Designing a minibinder for a Burkholderia DUF3088 protein

A leucine sits on a strand of the DUF3088 domain-containing protein from Burkholderia pseudomallei, offering a greasy foothold just beyond a pair of aspartates. The starting design, an 81-residue minibinder, gathered side chains from its first and third helices around it. Every structure and binding outcome described here was computed, and none was measured.

Target sequence: MSRDLLLLLEPGFTDPRHPGERFVCPGSVPIEGLLASDPSKQPRLDIRRLPFARPREAAIAALDADHQGLPVLILGDDAPPPDDALALGQTRFVTDSRRILELLAERHGFPKLH

Starting binder sequence: NNIYKFLTPQEVLSKMNDIVNDYESAYFIYKEPLSESEIEELIIMREVIGEVIEKHPDSKYIKQLKRLHEKLTKIIDSILG

Predicted structure:
Amino acid sequence: MSRDLLLLLEPGFTDPRHPGERFVCPGSVPIEGLLASDPSKQPRLDIRRLPFARPREAAIAALDADHQGLPVLILGDDAPPPDDALALGQTRFVTDSRRILELLAERHGFPKLH
Amino acid sequence: NNIYKFLTPQEVLSKMNDIVNDYESAYFIYKEPLSESEIEELIIMREVIGEVIEKHPDSKYIKQLKRLHEKLTKIIDSILG
Repeated sequence: MSRDLLLLLEPGFTDPRHPGERFVCPGSVPIEGLLASDPSKQPRLDIRRLPFARPREAAIAALDADHQGLPVLILGDDAPPPDDALALGQTRFVTDSRRILELLAERHGFPKLH
Repeated sequence: NNIYKFLTPQEVLSKMNDIVNDYESAYFIYKEPLSESEIEELIIMREVIGEVIEKHPDSKYIKQLKRLHEKLTKIIDSILG
């Protein structure tokens, strides 16, 4: 039985094409905010923060080389996947940031979007 | 020709999401203009997503498709505005 795996782009990431600057990912940052709103729920899933640079080994291992975009929620098999999850072989996943926020509330008890 | 012509709702989200996010990041991070061929690719992708939305209004993916379409529209408007 596997748990949900949430992959996020590390807040404050750097990009060699823009030395001396730090960035946030517009899709990942709201999810970080939700995670911070109730830290007691974070152990219910596997949360990993990845650097900007490719290859992103955790994304490749969970999906494949053509699916390295972040954020991504890779659904575990300890609960049914939502009907609107994408599929790559047997792996179900969600890439839409708004949908990930909804699923974190539904599956793990984080606060709901108002 | 339009290589996206026969995509299903899932294929659109699966294949186009990374491409759109890469362009979004490049535009917002680097503030550099995209090439004519990159702009054309974005316009084609938006057209394809719009057609998929029109053909599949009851798809379980419809909300995600509309958000992807809206994101792409905002990118294109920013480039052309």

That leucine was the target's L86, and the binder met it with Q10, L13 and Y61. The binder's first helix also reached target H67, T95, R54 and F23, while its third helix lay along target D84, D96 and R98. A script chose the substitutions, and each variant was built from and compared with the incumbent, the best design up to that point.

1. N to S at position 17, in the binder's first helix, was a predicted gain for binding. The asparagine had hydrogen-bonded to target T95, and serine kept that bond while also settling against the threonine. Elsewhere, binder S14 came into contact with target L86, and binder E24 with target P26. The shorter side chain may have let the helix sit closer. The variant with S17 became the incumbent.

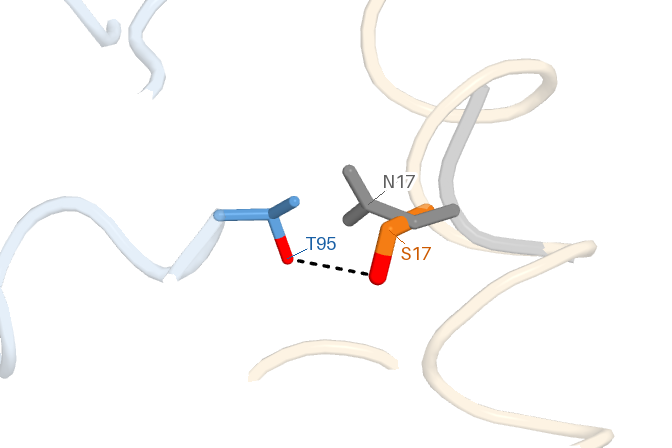
N to S at binder position 17, with the old side chain in gray, the new one in orange and target T95 in blue. Here and below, any dashes link polar atoms that lie close in one sampled model; some don't hold up in repeat predictions, and the text doesn't count them.

2. D to T at position 18 and E to D at position 32, applied together, yielded a binder predicted to be looser. In the first helix, D18 had rested on target H67 and hydrogen-bonded to the backbone of Q68 and G69, a loop that threonine only grazed. In the binder's own loop, E32 had hydrogen-bonded to target H18, whereas the shorter aspartate found no lasting partner. Either loss could have been responsible, and neither substitution was kept.

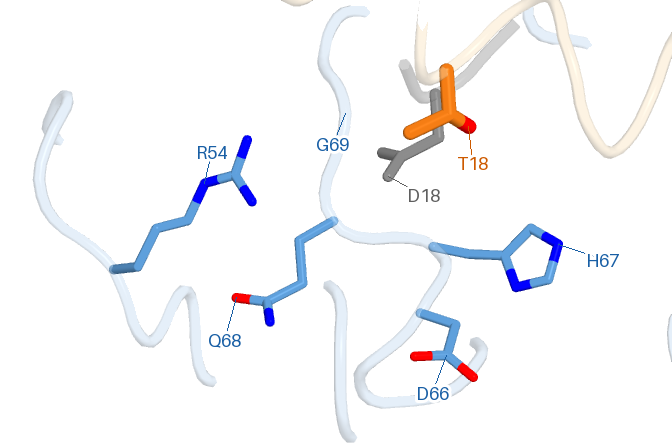
D to T at binder position 18, with target R54, D66, H67, Q68 and G69.

3. When Q to N at position 10 was applied, the modelled hold on the target weakened. This first-helix residue still touched target L86 and even added a hydrogen bond to the backbone of A87. However, binder S14 lost target H67 and L86, binder S17 fitted less closely against target T95, and binder K60 came near the similarly charged target R92. The new bond may have come at the expense of the fit elsewhere. Q10 stayed.

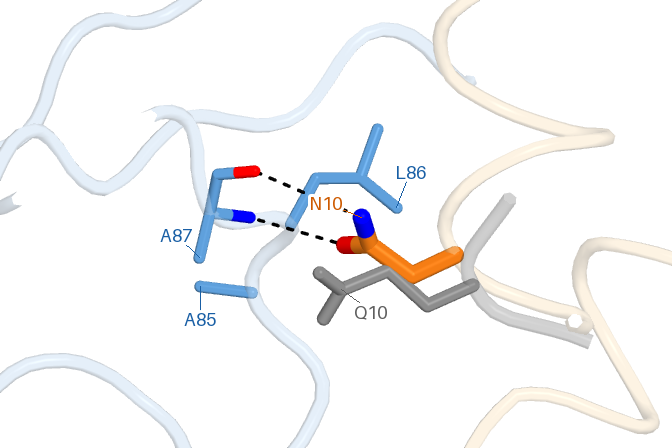
Q to N at binder position 10, beside target A85, L86 and A87.

4. With E to R at position 24 and Y to L at position 61, predicted binding went down sharply. In the first helix, arginine lay against target P26 as glutamate had. In the third, leucine kept the tyrosine's contacts with target D84 and L86 but, having no polar group on its side chain, lacked the hydrogen bond to the A85 backbone. Binder S17 also let go of target T95. The effects of the two substitutions could not be separated, and both were dropped.

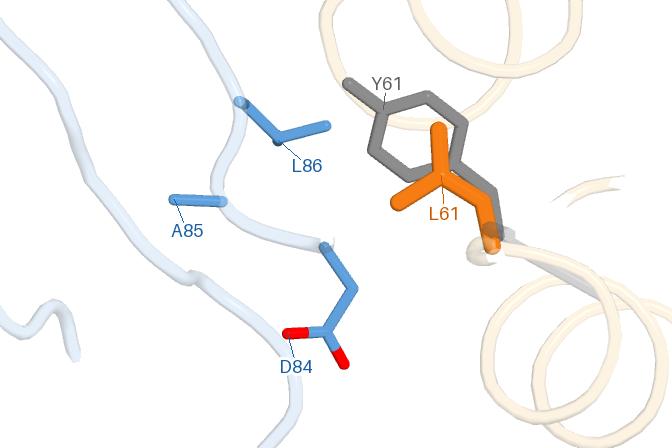
Y to L at binder position 61, beside target D84, A85 and L86.

5. The binder's first helix was altered by L to V at position 13 and S to M at position 25. Its predicted grip was thereby greatly loosened. Valine still reached target L86, and methionine lay against target F13 and P26, where serine had only skimmed the nearby surface. Yet the hydrogen bonds from binder S14 to target H67 and from binder S17 to target T95 disappeared. Less bulk at one point and more at another may have unsettled the helix. The incumbent stood.

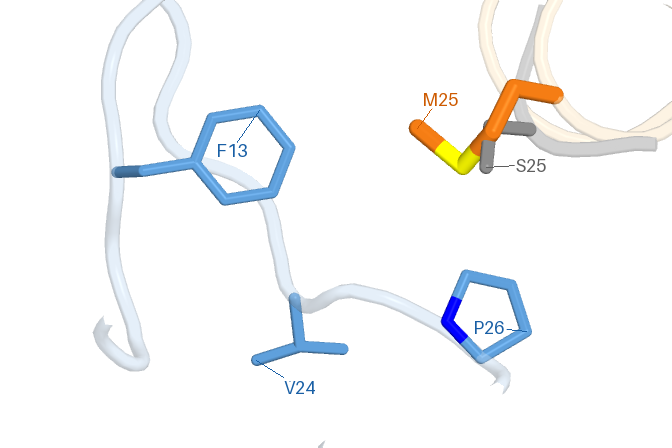
S to M at binder position 25, with the old binder laid onto the new pose near target F13, V24 and P26.

6. S to T at position 17, together with I to N at position 29, was a loss for computed binding. Serine had been hydrogen-bonded snugly to target T95, but threonine hardly met it, perhaps because its extra methyl group got in the way. At the end of the same helix, asparagine contacted target F23, whereas isoleucine had brushed V24 and P26. Binder D18 also lost its bond to the backbone of target Q68. Neither substitution was tested alone, and neither was kept.

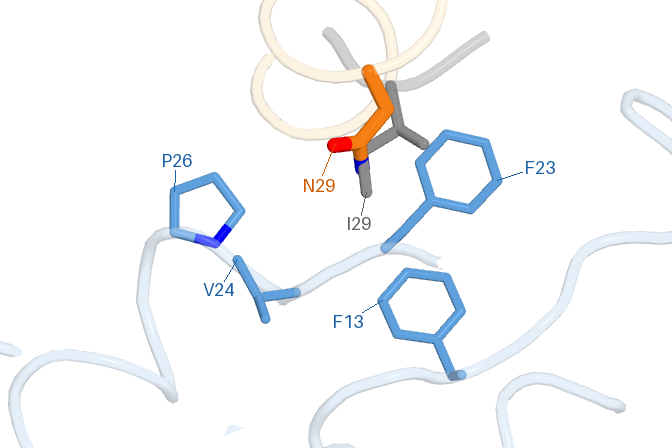
I to N at binder position 29, with target F13, F23, V24 and P26.

7. R to F at position 67, in the third helix, yielded a much looser binder in the prediction. Arginine had formed a salt bridge with target D96 while lying against the positively charged R98. Phenylalanine touched both, reached target E102 and removed the like-charge pairing, but it could not form the bridge. Binder S14 also lost target H67 and L86. The arginine's bond to the aspartate was probably worth more than the ring's added surface, and R67 remained.

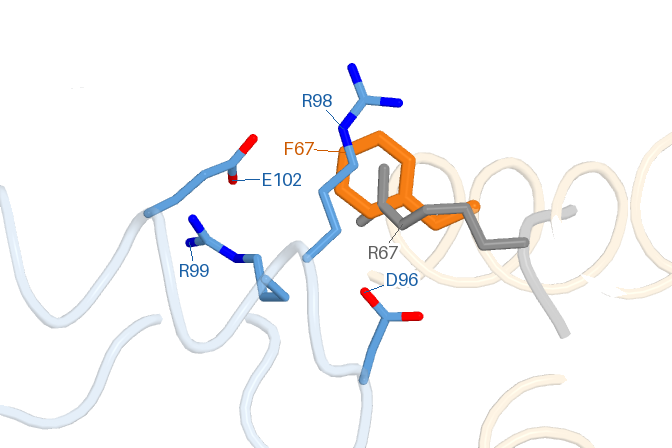
R to F at binder position 67, with target D96, R98, R99 and E102.

8. When D to Q at position 18 and I to F at position 29 were applied, predicted binding strengthened. Glutamine preserved the aspartate's contact with target H67 and its bonds to the Q68 and G69 backbone, without the charge. Phenylalanine settled against target F23 and P26, rings that suit an aromatic partner, where isoleucine had made only glancing contact. Binder S17 sat less closely on target T95. Either substitution could have supplied the gain, and both passed into the new incumbent.

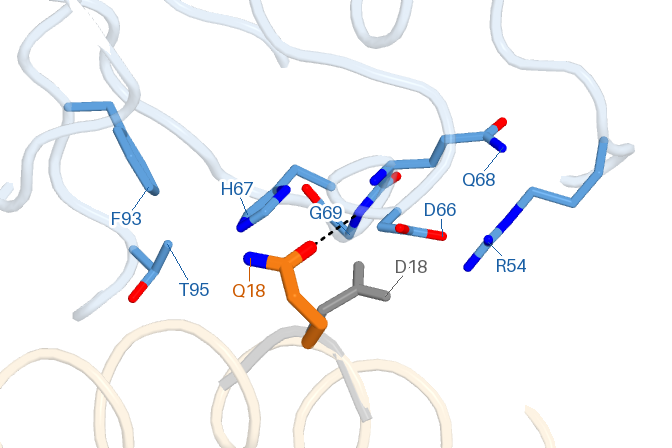
D to Q at binder position 18, among target residues including H67, Q68, G69 and T95.

9. With S to N at position 25, predicted binding stayed about where it was. Serine had only brushed target L9, C25 and P26. Asparagine made fuller contact with L9 and C25 and hydrogen-bonded to the backbone of target L70. The contacts alone did not explain the lack of benefit, though taking an amide out of water can cost as much as a new bond repays. The incumbent kept S25.

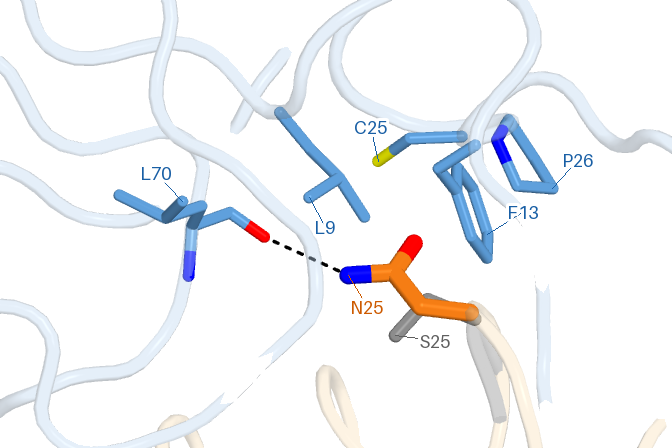
S to N at binder position 25, with target L9, F13, C25, P26 and L70.

10. The binder was altered by R to T at position 67, and its modelled grip was greatly loosened. The salt bridge to target D96 and the contact with R98 gave way to a faint touch on D96. The whole binder shifted, with its Q18 gaining contact with target G69 and T95 while its S14 left target L86 and its E24 left target P26. A short, neutral side chain apparently could not anchor the third helix as arginine had. The variant was discarded.

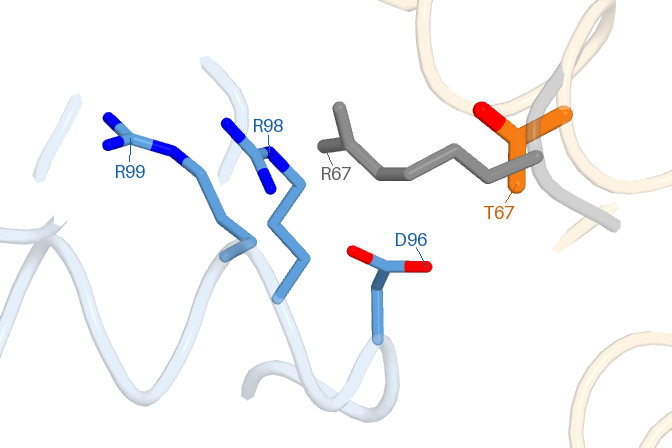
R to T at binder position 67, with target D96, R98 and R99.

11. Q to K at position 64, in the third helix, was a large predicted loss for binding. Glutamine had hydrogen-bonded to both the backbone and side chain of target D84 and rested against D96 and R99. With lysine, the binder could not be placed reliably, so there were no new contacts to interpret. One possibility is that this spot needed an amide, which can both donate and accept hydrogen bonds. Q64 was retained.

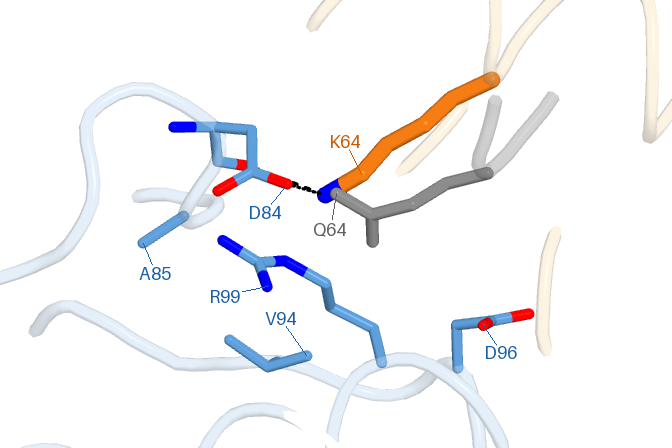
Q to K at binder position 64, with target D84, A85, V94, D96 and R99.

12. S to V at position 14, in the first helix, yielded a binder expected to be tighter. Serine had hydrogen-bonded to target H67 and touched L86. Valine bonded to H67 through its backbone and nestled among target H67, L86 and F93, a largely hydrophobic patch that plausibly suited its methyl groups. Binder Q18 gained contact with target G69 and T95, and binder N21 bonded to the T95 backbone. Although some contacts lapsed, including the bond from binder Q18 to target Q68, this variant became the incumbent.

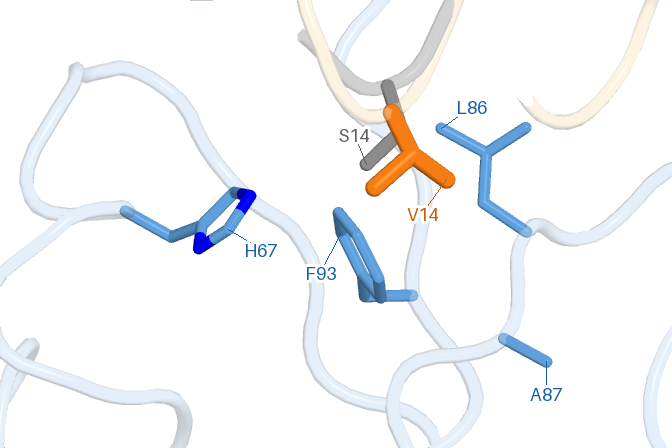
S to V at binder position 14, with target H67, L86, A87 and F93.

13. When V to I at position 14 and Q to D at position 18 were applied, the computed hold on the target weakened greatly. Isoleucine kept target H67 and L86 but lost F93. Aspartate kept the bond to the target's G69 backbone but no longer lay against H67, G69 or T95. The links from binder N21 to target T95 and from binder E32 to target R17 also broke. Isoleucine may have been too bulky, aspartate too short, or both. Neither was carried forward.

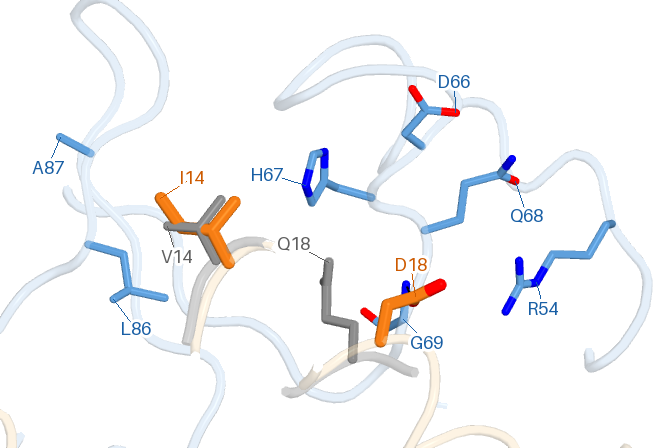
V to I at binder position 14 and Q to D at position 18, with target residues including H67, Q68, G69 and L86.

14. With E to P at position 32 and R to K at position 67, expected binding went down steeply. In the binder's loop, proline traded a salt bridge with target R17 for contact with target H18. Lysine kept the positive charge at position 67 but scarcely reached target D96, losing that salt bridge and the contact with R98. This suggested that arginine's reach and forked tip mattered, although the proline could have shared the blame. The incumbent was unchanged.

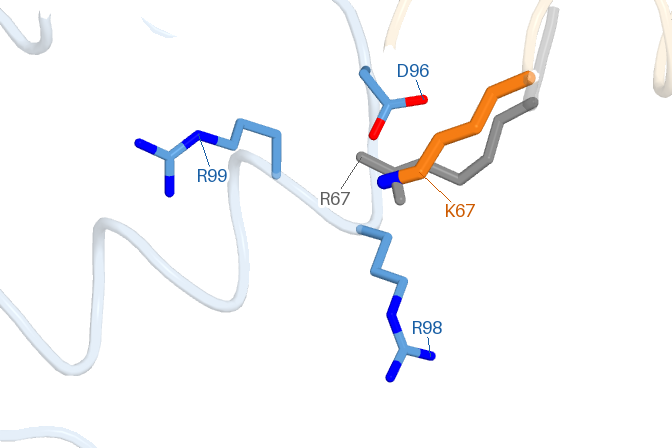
R to K at binder position 67, with target D96, R98 and R99.

15. The first helix was altered by D to I at position 22, which left the predicted grip far looser. Aspartate had formed a salt bridge with target R54, while isoleucine made no stable contact. The disruption spread along the helix, as binder V14 lost its bond to target H67, and binder Q18 lost both its contact with that histidine and its bond to target G69. The charge pair may have held this stretch of helix in place. D22 stayed.

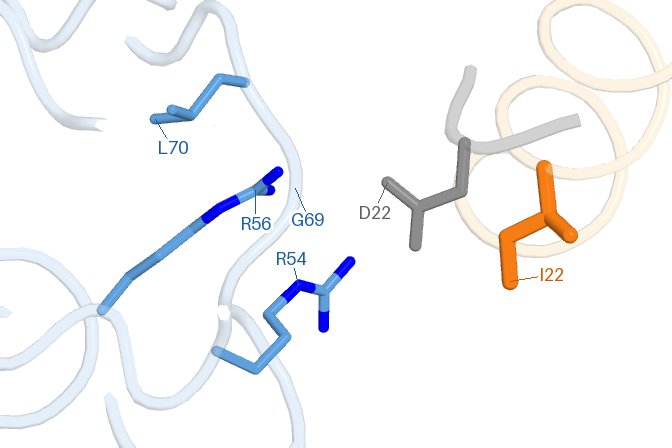
D to I at binder position 22, with target R54, R56, G69 and L70.

16. Q to K at position 18 was a large loss for modelled binding. Glutamine had fitted against target H67, G69 and T95 and bonded to the G69 backbone. Lysine lay against target D66 instead, and the binder moved, parting its V14 from target F93 and breaking the bonds from its S17 and N21 to target T95. The long, positive side chain seemed unable to occupy the same niche, and the incumbent kept Q18.

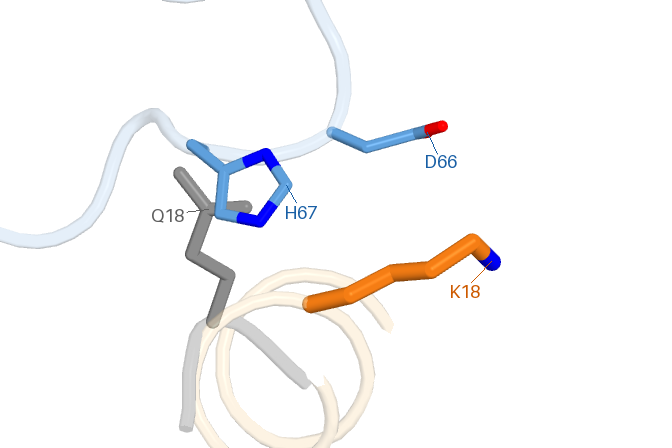
Q to K at binder position 18, with the old binder laid onto the new pose beside target D66 and H67.

The best design overall was variant 12, which carried S to V at position 14, N to S at position 17, D to Q at position 18 and I to F at position 29. It was predicted to bind far better than the starting design, and its interface was modelled with confidence.

Final binder sequence: NNIYKFLTPQEVLVKMSQIVNDYESAYFFYKEPLSESEIEELIIMREVIGEVIEKHPDSKYIKQLKRLHEKLTKIIDSILG

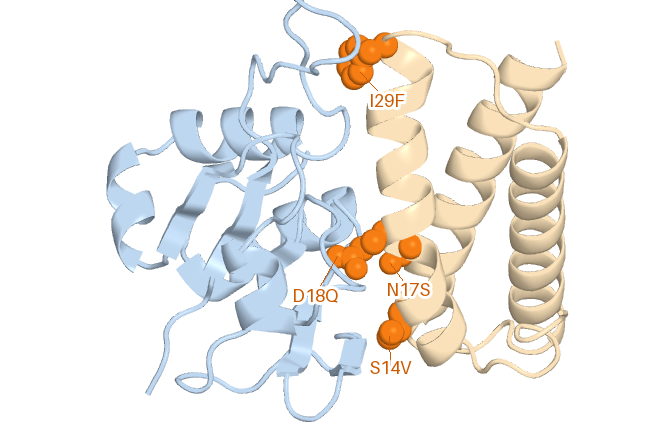
The whole final complex, with the target in pale blue, the binder in pale orange and the side chains that differ from the start as orange spheres.

Along the binder's first helix, the predictions favored a compact hydrophobic valine at position 14, set among target H67, L86 and F93, with binder Q10 and L13 also covering L86. They favored a small serine at position 17 to bond with target T95, a glutamine at position 18 to reach the backbone of target G69, and an aspartate at position 22 to pair with target R54. An aromatic ring at position 29, against target P26, also belonged to the preferred design, though its contribution was never separated from that of binder Q18.

In the third helix, the predictions favored glutamine at position 64 for its hydrogen bonds to target D84, and arginine at position 67 for its salt bridge to target D96. Binder Y61, bonded to the target's A85 backbone, and the loop residue E32, paired with target R17, looked worth keeping too, although each was changed only alongside another residue. The predictions argued against lysine at positions 18 and 64, against shortening binder Q10, and against trading the salt bridges at positions 22 and 67 for hydrophobic side chains. Added contact, as at position 25, was not enough by itself: the favored variants improved the local fit while keeping their links to target H67, T95, R54 and D96.